User: A phenylalanine sits among the nonpolar side chains of a helical face on this target, a DUF2513 domain-containing protein from Candidatus Bathyarchaeota archaeon. How does the minibinder meet it?

Target: MEEFKRQLLEFIEDRDEPFTVKFLVERCLQPVGESLVQNALAELEGEGLVIWLGGGEWISTKAVLKRALKPSMEVIMPKSLIAQIISTAIKRPDLEYTSITEFIKDAVKNFINKHGKWS

Starting binder: NDDDDDELEELKEKAELFLIFFQAEVDLIIIEATKFAVKEFGGESPEDPSETKIPLSEILNSLDKEEYEKLKKLAAKKALKKLKKKLQ

Computed backbone of the complex, before any changes:
């Protein structure tokens, strides 16, 4: 199962178009049953790597995410939170933050590294 | 730039709703991470409902490839949960 999931993911993650279980069964290099493909897609969906679109159609998360985060996008931050960052930087000069953005960058990095242990 | 043109091709309504949820989850993760970091240092704030905008690319550019993938996986998992609940 794990090796099949990895091979399946490598095949589908480069696709920019929706696909079906039938499409994958017909185009796999090895004869596989629809139930094996369906189970593998369900596991990949639980891992956040594919998205079920309904109507028997699926798409890779990678294909969808190519459009998701554009350079022009902005995060809307409460100014009360910004004030807390500034207050923290003043009270803790040993942390050596030179900007609000630098503080946020570091906070996100630390959070992501800690959260990987929780999932 | 054929890959860019493929990004404009027919994305189904559910995938577009997923993108909306995914973007919202990324914003929430950034805000939660910031609140957590401020709390670690004992910060307090006045009550001020005003908001400011920070470029998302500036925040995410500090992440290496592995960290960026972890963020995307986390946000995608949360977005998929919301999508499934909305479609039930």
């Amino acid at each position: 199962m794990e090796e099949f999931k990895r091979q399946l993911l490598e095949f589908i993650e480069d696709r920019d178009e929706p696909f079906t279980v039938k499409f994958l069964v017909e185009r796999c290099l090895q004869p596989v049953g629809e139930s094996l493909v369906q189970n593998a897609l369900a596991e990949l969906e639980g891992e956040g790597l594919v998205i079920w679109l309904g109507g028997g159609e699926w798409i890779s998360t990678k294909a969808v995410l190519k459009r998701a985060l554009k350079p022009s996008m902005e995060v809307i931050m409460p100014k009360s939170l910004i004030a807390q960052i500034i207050s923290t930087a003043i009270k803790r000069p040993d942390l050596e933050y030179t900007s609000i953005t630098e503080f946020i960058k570091d906070a996100v990095k630390n959070f992501i590294n800690k959260h990987g242990k929780w999932s | 730039n054929d890959d860019d043109d493929d990004e404009l091709e027919e994305l189904k309504e559910k995938a577009e709703l997923f993108l909306i949820f995914f973007q919202a989850e990324v914003d929430l993760i950034i805000i939660e991470a910031t609140k957590f970091a401020v709390k670690e240092f004992g910060g307090e704030s006045p009550e001020d409902p005003s908001e400011t905008k920070i470029p998302l690319s500036e925040i995410l550019n500090s992440l290496d490839k592995e960290e960026y993938e972890k963020l995307k996986k986390l946000a995608a998992k949360k977005a998929l949960k919301k999508l499934k609940k909305k479609l039930q």

Reply: That is the target's Phe103, contacted by Ala37, Val38 and Phe41 of the binder's long first helix. A short binder strand also pairs with the target's backbone around Val75. None of these binders has been made or assayed; all structures and binding effects are computed. Each mutant is compared with the template, the best binder so far.

User: What does Phe36→Leu/Lys70→Tyr do?

Reply: Predicted affinity holds steady. Leu36 gains a contact with the target's Phe111, while Tyr70, in the third helix, keeps target Ile112 and adds Gly116. The extra contact brings no net benefit, so the starting binder remains the template.

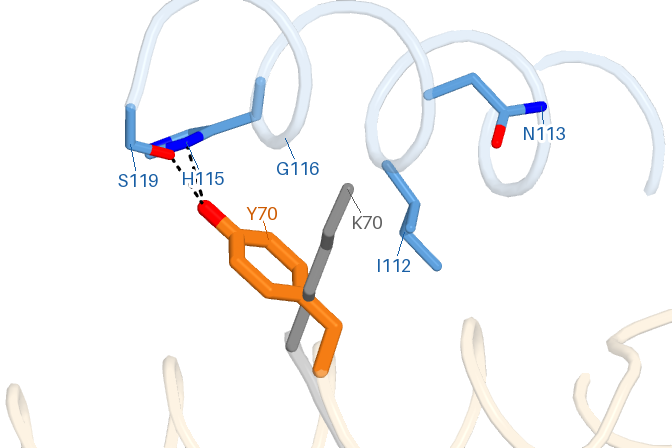
Lys70→Tyr near target Ile112 and Gly116, with the old side chain gray, the new one orange and target residues blue. Each close-up shows one of several predicted models, with close polar atoms joined by dashes; the text goes by what most predictions agree on, which may be fewer bonds.

User: And Phe18→Val/Leu74→Tyr?

Reply: This pair is predicted to diminish binding and is dropped. The first helix's Phe18 spans target Ile51, Val64 and Leu65, whereas valine reaches only Ile51. Tyr74 picks up target Trp118. Uncovering the nonpolar patch is the likely cost, though the substitutions are not separated.

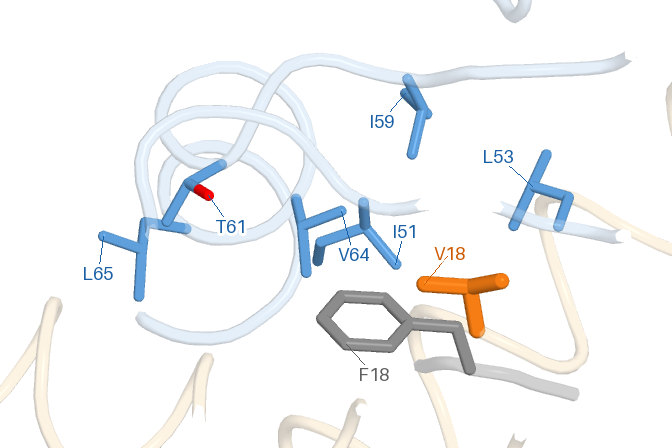
Phe18→Val with target Ile51, Val64 and Leu65.

User: How about Leu11→Ile?

Reply: Predicted binding is essentially unchanged. Near the start of the first helix, leucine grazes target Ile59 and isoleucine grazes Leu53, so neither has much to hold.

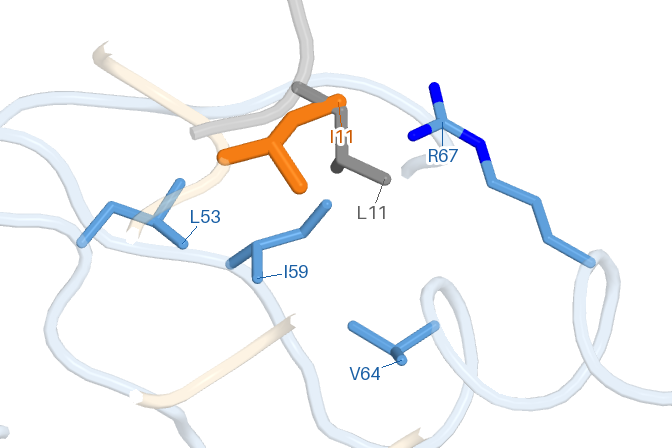
Leu11→Ile beside target Leu53 and Ile59.

User: What about Glu58→Ile, in the second helix?

Reply: The model finds it about as likely to bind as the template. Glutamate only brushes target Thr101 and Lys105. Isoleucine rests against Thr101, apparently too modest a gain to matter.

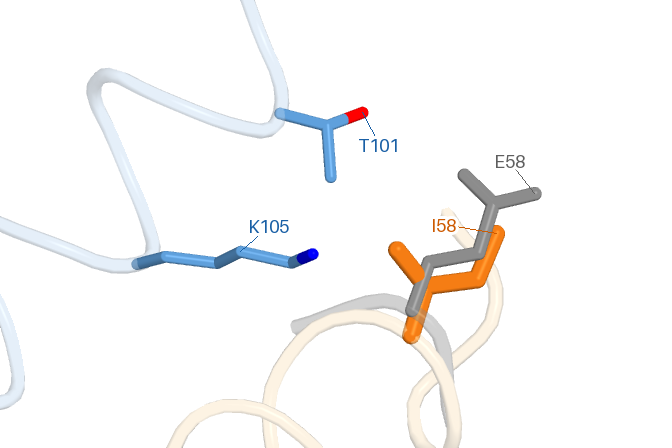
Glu58→Ile with target Thr101 and Lys105.

User: What happens with Asp48→Leu/Glu51→Arg/Leu56→Met?

Reply: Predicted affinity falls, so the template stays. In the binder's loop, Leu48 settles against target Ser80 and Arg51 retains Ile76. Met56 preserves the backbone hydrogen bond to target Met73 and adds Glu74. Elsewhere, binder Thr34 loses target Met77, but the contacts offer no clear cause.

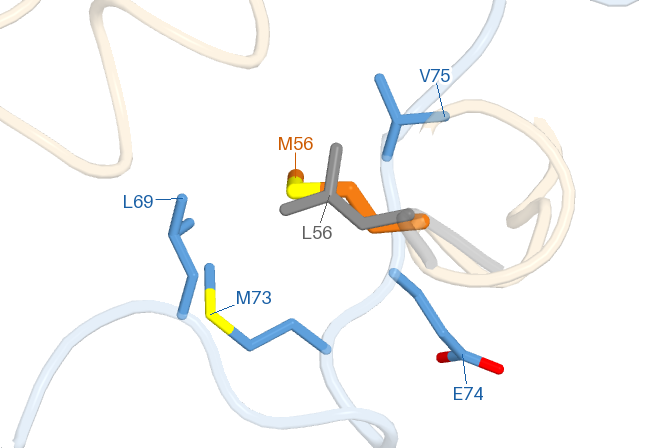
Leu56→Met alongside target Met73, Glu74 and Val75.

User: And Lys35→Met?

Reply: It makes no real difference to predicted binding. Both side chains lie against target Leu81 from the first helix, suggesting that lysine's hydrocarbon stem already does what methionine can.

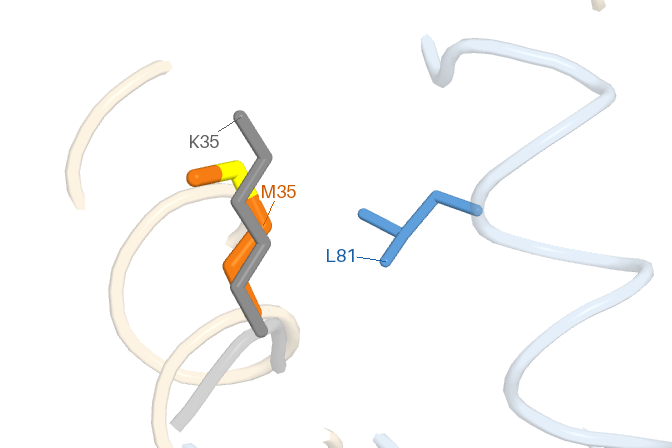
Lys35→Met next to target Leu81.

User: How does Ala15→Leu/Ala37→Arg fare?

Reply: Predicted affinity stays level. Leu15 engages target Ile51, Leu53 and Val64, a patch alanine hardly reaches. Arg37 keeps target Phe103 and Ala107 and forms a salt bridge with Asp106, but also approaches the positively charged Lys114. Gains and repulsion may cancel.

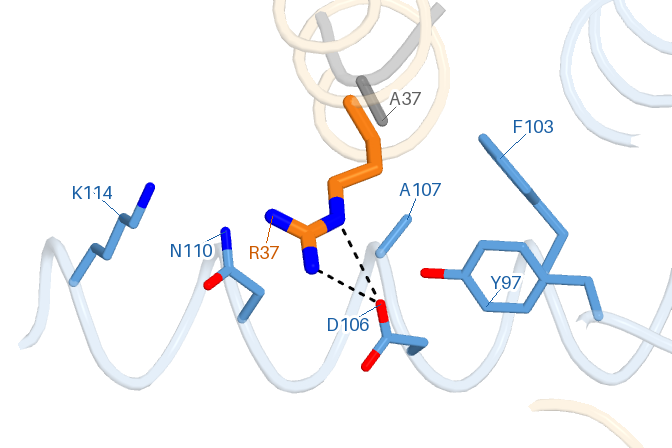
Ala37→Arg among target Phe103, Asp106, Ala107 and Lys114.

User: What about Ala33→Lys?

Reply: It is predicted to diminish binding sharply and is rejected. Ala33 tucks the first helix against target Val108 and Phe111. The mutant has no reliable modelled arrangement, probably because a long, charged side chain cannot fit that close nonpolar contact.

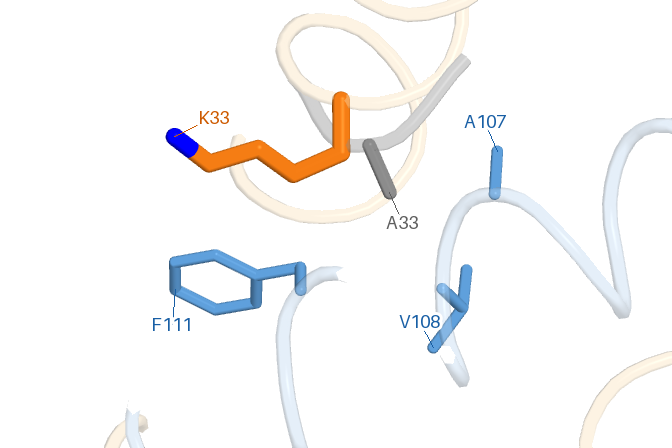
Ala33→Lys with target Ala107, Val108 and Phe111.

User: And Thr34→Lys, next door?

Reply: By the model, this mutant is far less likely to bind, so threonine stays. Thr34 nestles among target Met77, Leu81 and Ile85. With lysine the binder cannot be placed confidently; burying a charge there is plausibly costly.

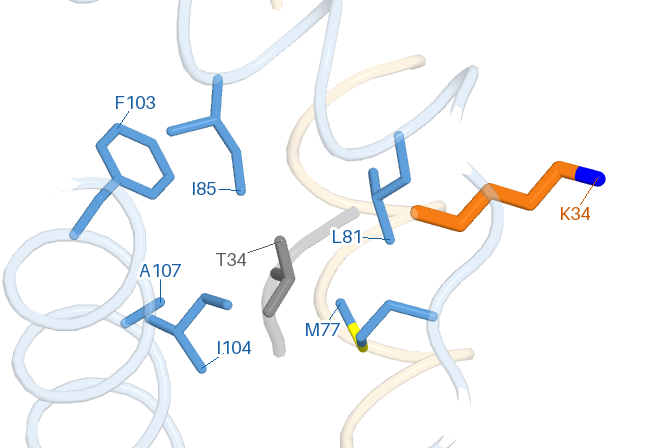
Thr34→Lys, overlaid on the template's pose, among target Met77, Leu81 and Ile85.

User: What comes of Leu11→Tyr/Lys35→Met/Lys70→Ile?

Reply: Predicted affinity is about the same. Tyr11 reaches much farther than leucine, contacting target Leu53 and Ile59 and hydrogen bonding to Arg67. Met35 keeps target Leu81, and Ile70 touches Ile112 and Gly116. These positions seem permissive, and the template is unchanged.

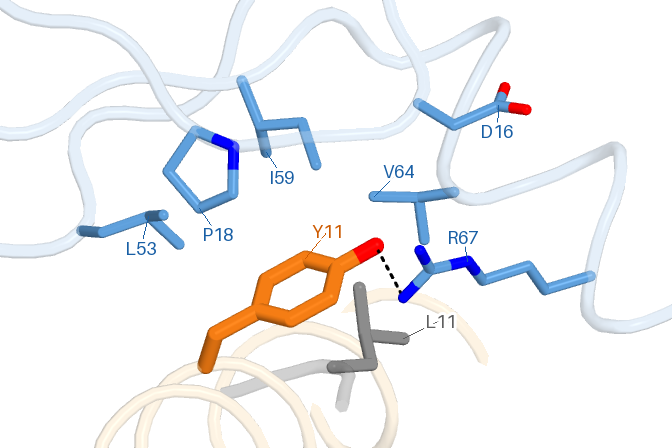
Leu11→Tyr with target Leu53, Ile59 and Arg67.

User: And Thr34→Ile?

Reply: The predicted effect is neutral. Isoleucine retains threonine's partners and adds target Ile104, while binder Lys35 loses target Leu81. Taken with the lysine mutant, this suggests that the pocket accepts uncharged, branched side chains and does not need the hydroxyl.

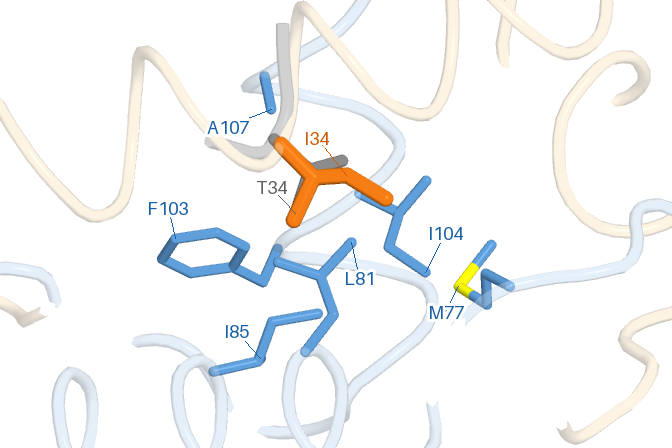
Thr34→Ile among target Met77, Leu81, Ile85 and Ile104.

User: What does Phe18→Asp/Pro55→Glu/Ile59→Leu do?

Reply: Predicted affinity falls, and the set is discarded. In the template, Phe18 covers its nonpolar patch, Pro55 skims target Met73 and Glu74, and Ile59 meets target Ile104. The mutant's placement is uncertain. Trading the ring for a charge is a reasonable suspect, but any of these substitutions could contribute.

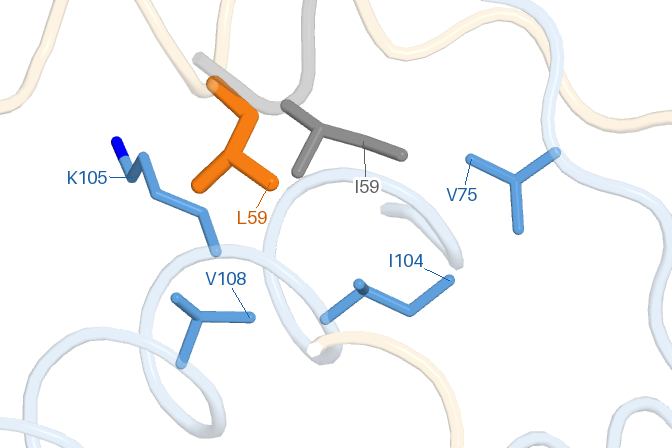
Ile59→Leu near target Val75, Ile104 and Val108.

User: How about Val38→Gln/Glu44→Arg?

Reply: Predicted affinity falls steeply, so neither is kept. Val38 sits against target Gln84 and Phe103, while the loop's Glu44 scarcely reaches Gln84. No dependable complex emerges. A polar amide may suit the aromatic surface poorly, though the charge reversal could also matter.

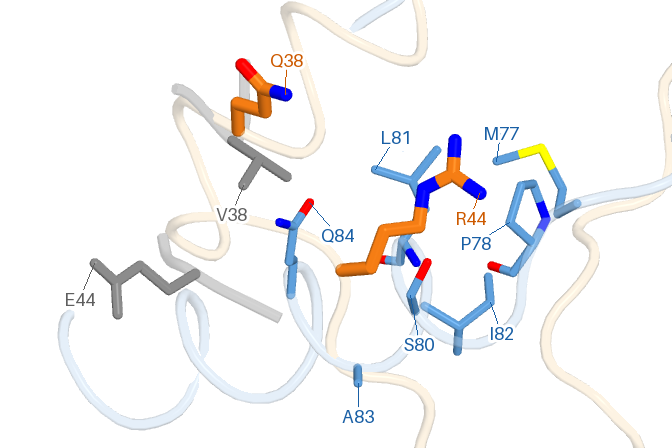
Val38→Gln/Glu44→Arg, overlaid on the template's pose, near target Leu81 and Gln84.

User: And Leu80→Arg, in the third helix?

Reply: It is predicted to boost binding, and this mutant becomes the template. Leucine contacts target Ile51, whereas arginine lies against Trp52; its flat, charged tip may suit that aromatic ring. Binder Leu11 also gains target Pro18, Phe19 and Glu57, so a wider adjustment could share the credit.

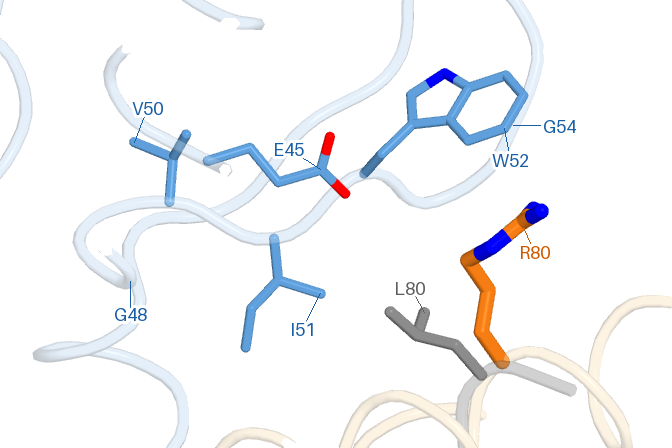
Leu80→Arg beside target Ile51 and Trp52.

User: What about Ile54→Val/Lys72→Val?

Reply: Predicted affinity rises, and both join Arg80 in the template. Val54 preserves the strand's backbone hydrogen bond with target Val75, while its side chain contacts Ile104 instead of Met77. Val72 keeps target Leu65, replacing a charged neighbor of that leucine with a nonpolar one. Either could be responsible.

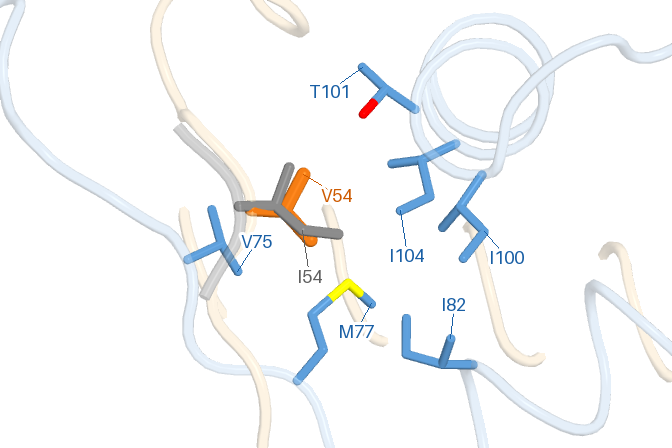
Ile54→Val with target Val75, Met77 and Ile104.

User: And Val38→Leu/Phe41→Tyr/Glu67→Gln?

Reply: Predicted binding barely moves, and the template stands. Leu38 keeps target Leu81, Gln84, Ile85 and Phe103; Tyr41 keeps Thr88, Leu95 and Phe103; Gln67 still hydrogen bonds to target Asn113. Similar chemistry appears to do the same work.

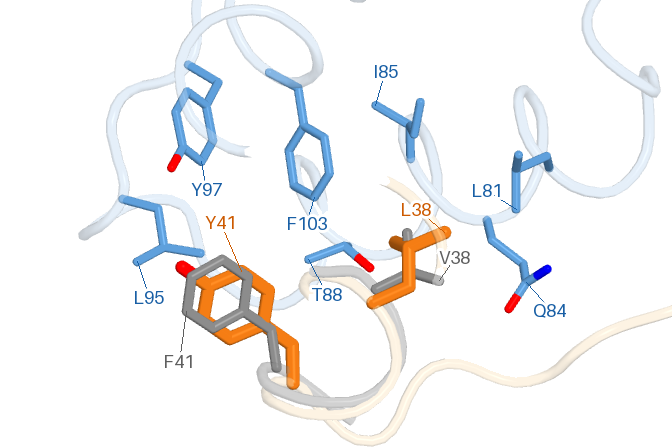
Val38→Leu/Phe41→Tyr around target Leu81, Thr88, Leu95 and Phe103.

User: How does Glu16→Asp/Glu58→Asp/Leu71→Gln fare?

Reply: The model makes it much less likely to bind, so it is set aside. The shorter Asp16 loses the salt bridge to target Arg67, and Asp58 pulls back from Thr101. Gln71 still touches target Ile112, but puts a polar group against it. Binder Phe22 also loses target Leu65 and Leu69. Several losses probably add up.

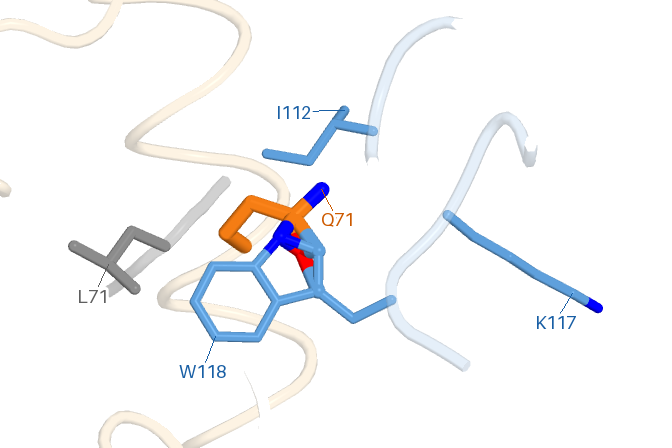
Leu71→Gln near target Ile112 and Trp118.

User: What does Glu51→Pro/Ser57→Leu/Leu71→Phe do?

Reply: This combination is predicted to boost binding and becomes the template. Pro51 rests on target Lys79, which glutamate only grazes, and may stiffen the loop. Leu57 lies against target Lys70 and Pro71, where serine makes little contact. Phe71 covers target Val108 as well as Ile112. Binder Glu58 and Glu67 gain salt bridges to target Lys105 and Lys109, respectively. Fuller nonpolar packing plausibly helps, though no substitution is isolated.

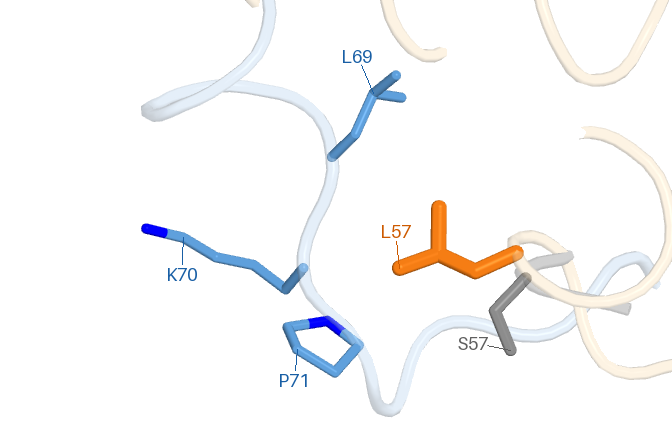
Ser57→Leu beside target Lys70 and Pro71.

User: Which binder is best overall?

Reply: That last one, carrying Glu51→Pro/Ile54→Val/Ser57→Leu/Leu71→Phe/Lys72→Val/Leu80→Arg. Its predicted binding is far better than the starting binder's, and its interface is modelled with confidence.

Final binder: NDDDDDELEELKEKAELFLIFFQAEVDLIIIEATKFAVKEFGGESPEDPSPTKVPLLEILNSLDKEEYEKFVKLAAKKARKKLKKKLQ

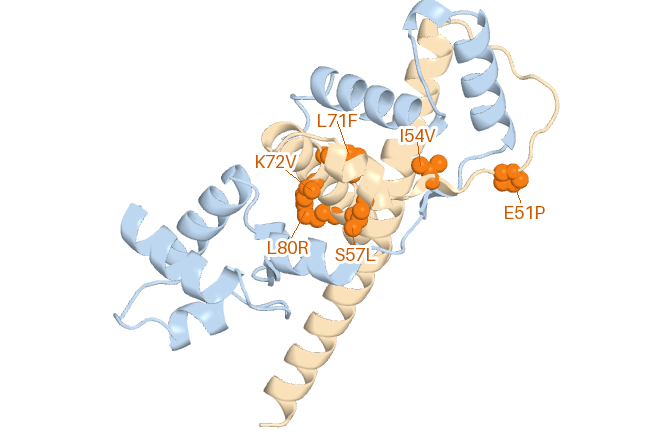
The final complex, with the target pale blue, the binder pale orange and the substituted side chains as orange spheres.

User: So what does this target want from a binder?

Reply: The predictions favor a closely fitted first helix: small Ala33 against target Val108 and Phe111, threonine or isoleucine at binder position 34, valine or leucine at 38, and an aromatic ring at 41 over target Phe103. Binder Phe18 and Phe22 cover the nonpolar patch around target Val64, while Thr52, Val54 and Leu56 pair with the target's backbone from Met73 to Met77.

Around that core, they favor Arg80 against target Trp52 and, with evidence only in combinations, nonpolar binder residues at 51, 54, 57, 71 and 72. Binder Glu16 is worth keeping long enough to reach target Arg67.

They argue most clearly against lysine at binder positions 33 and 34, and more tentatively against shrinking or charging Phe18 or placing polar groups at 38 and 71. Extra contacts at binder positions 11 and 70 bring no evident predicted gain.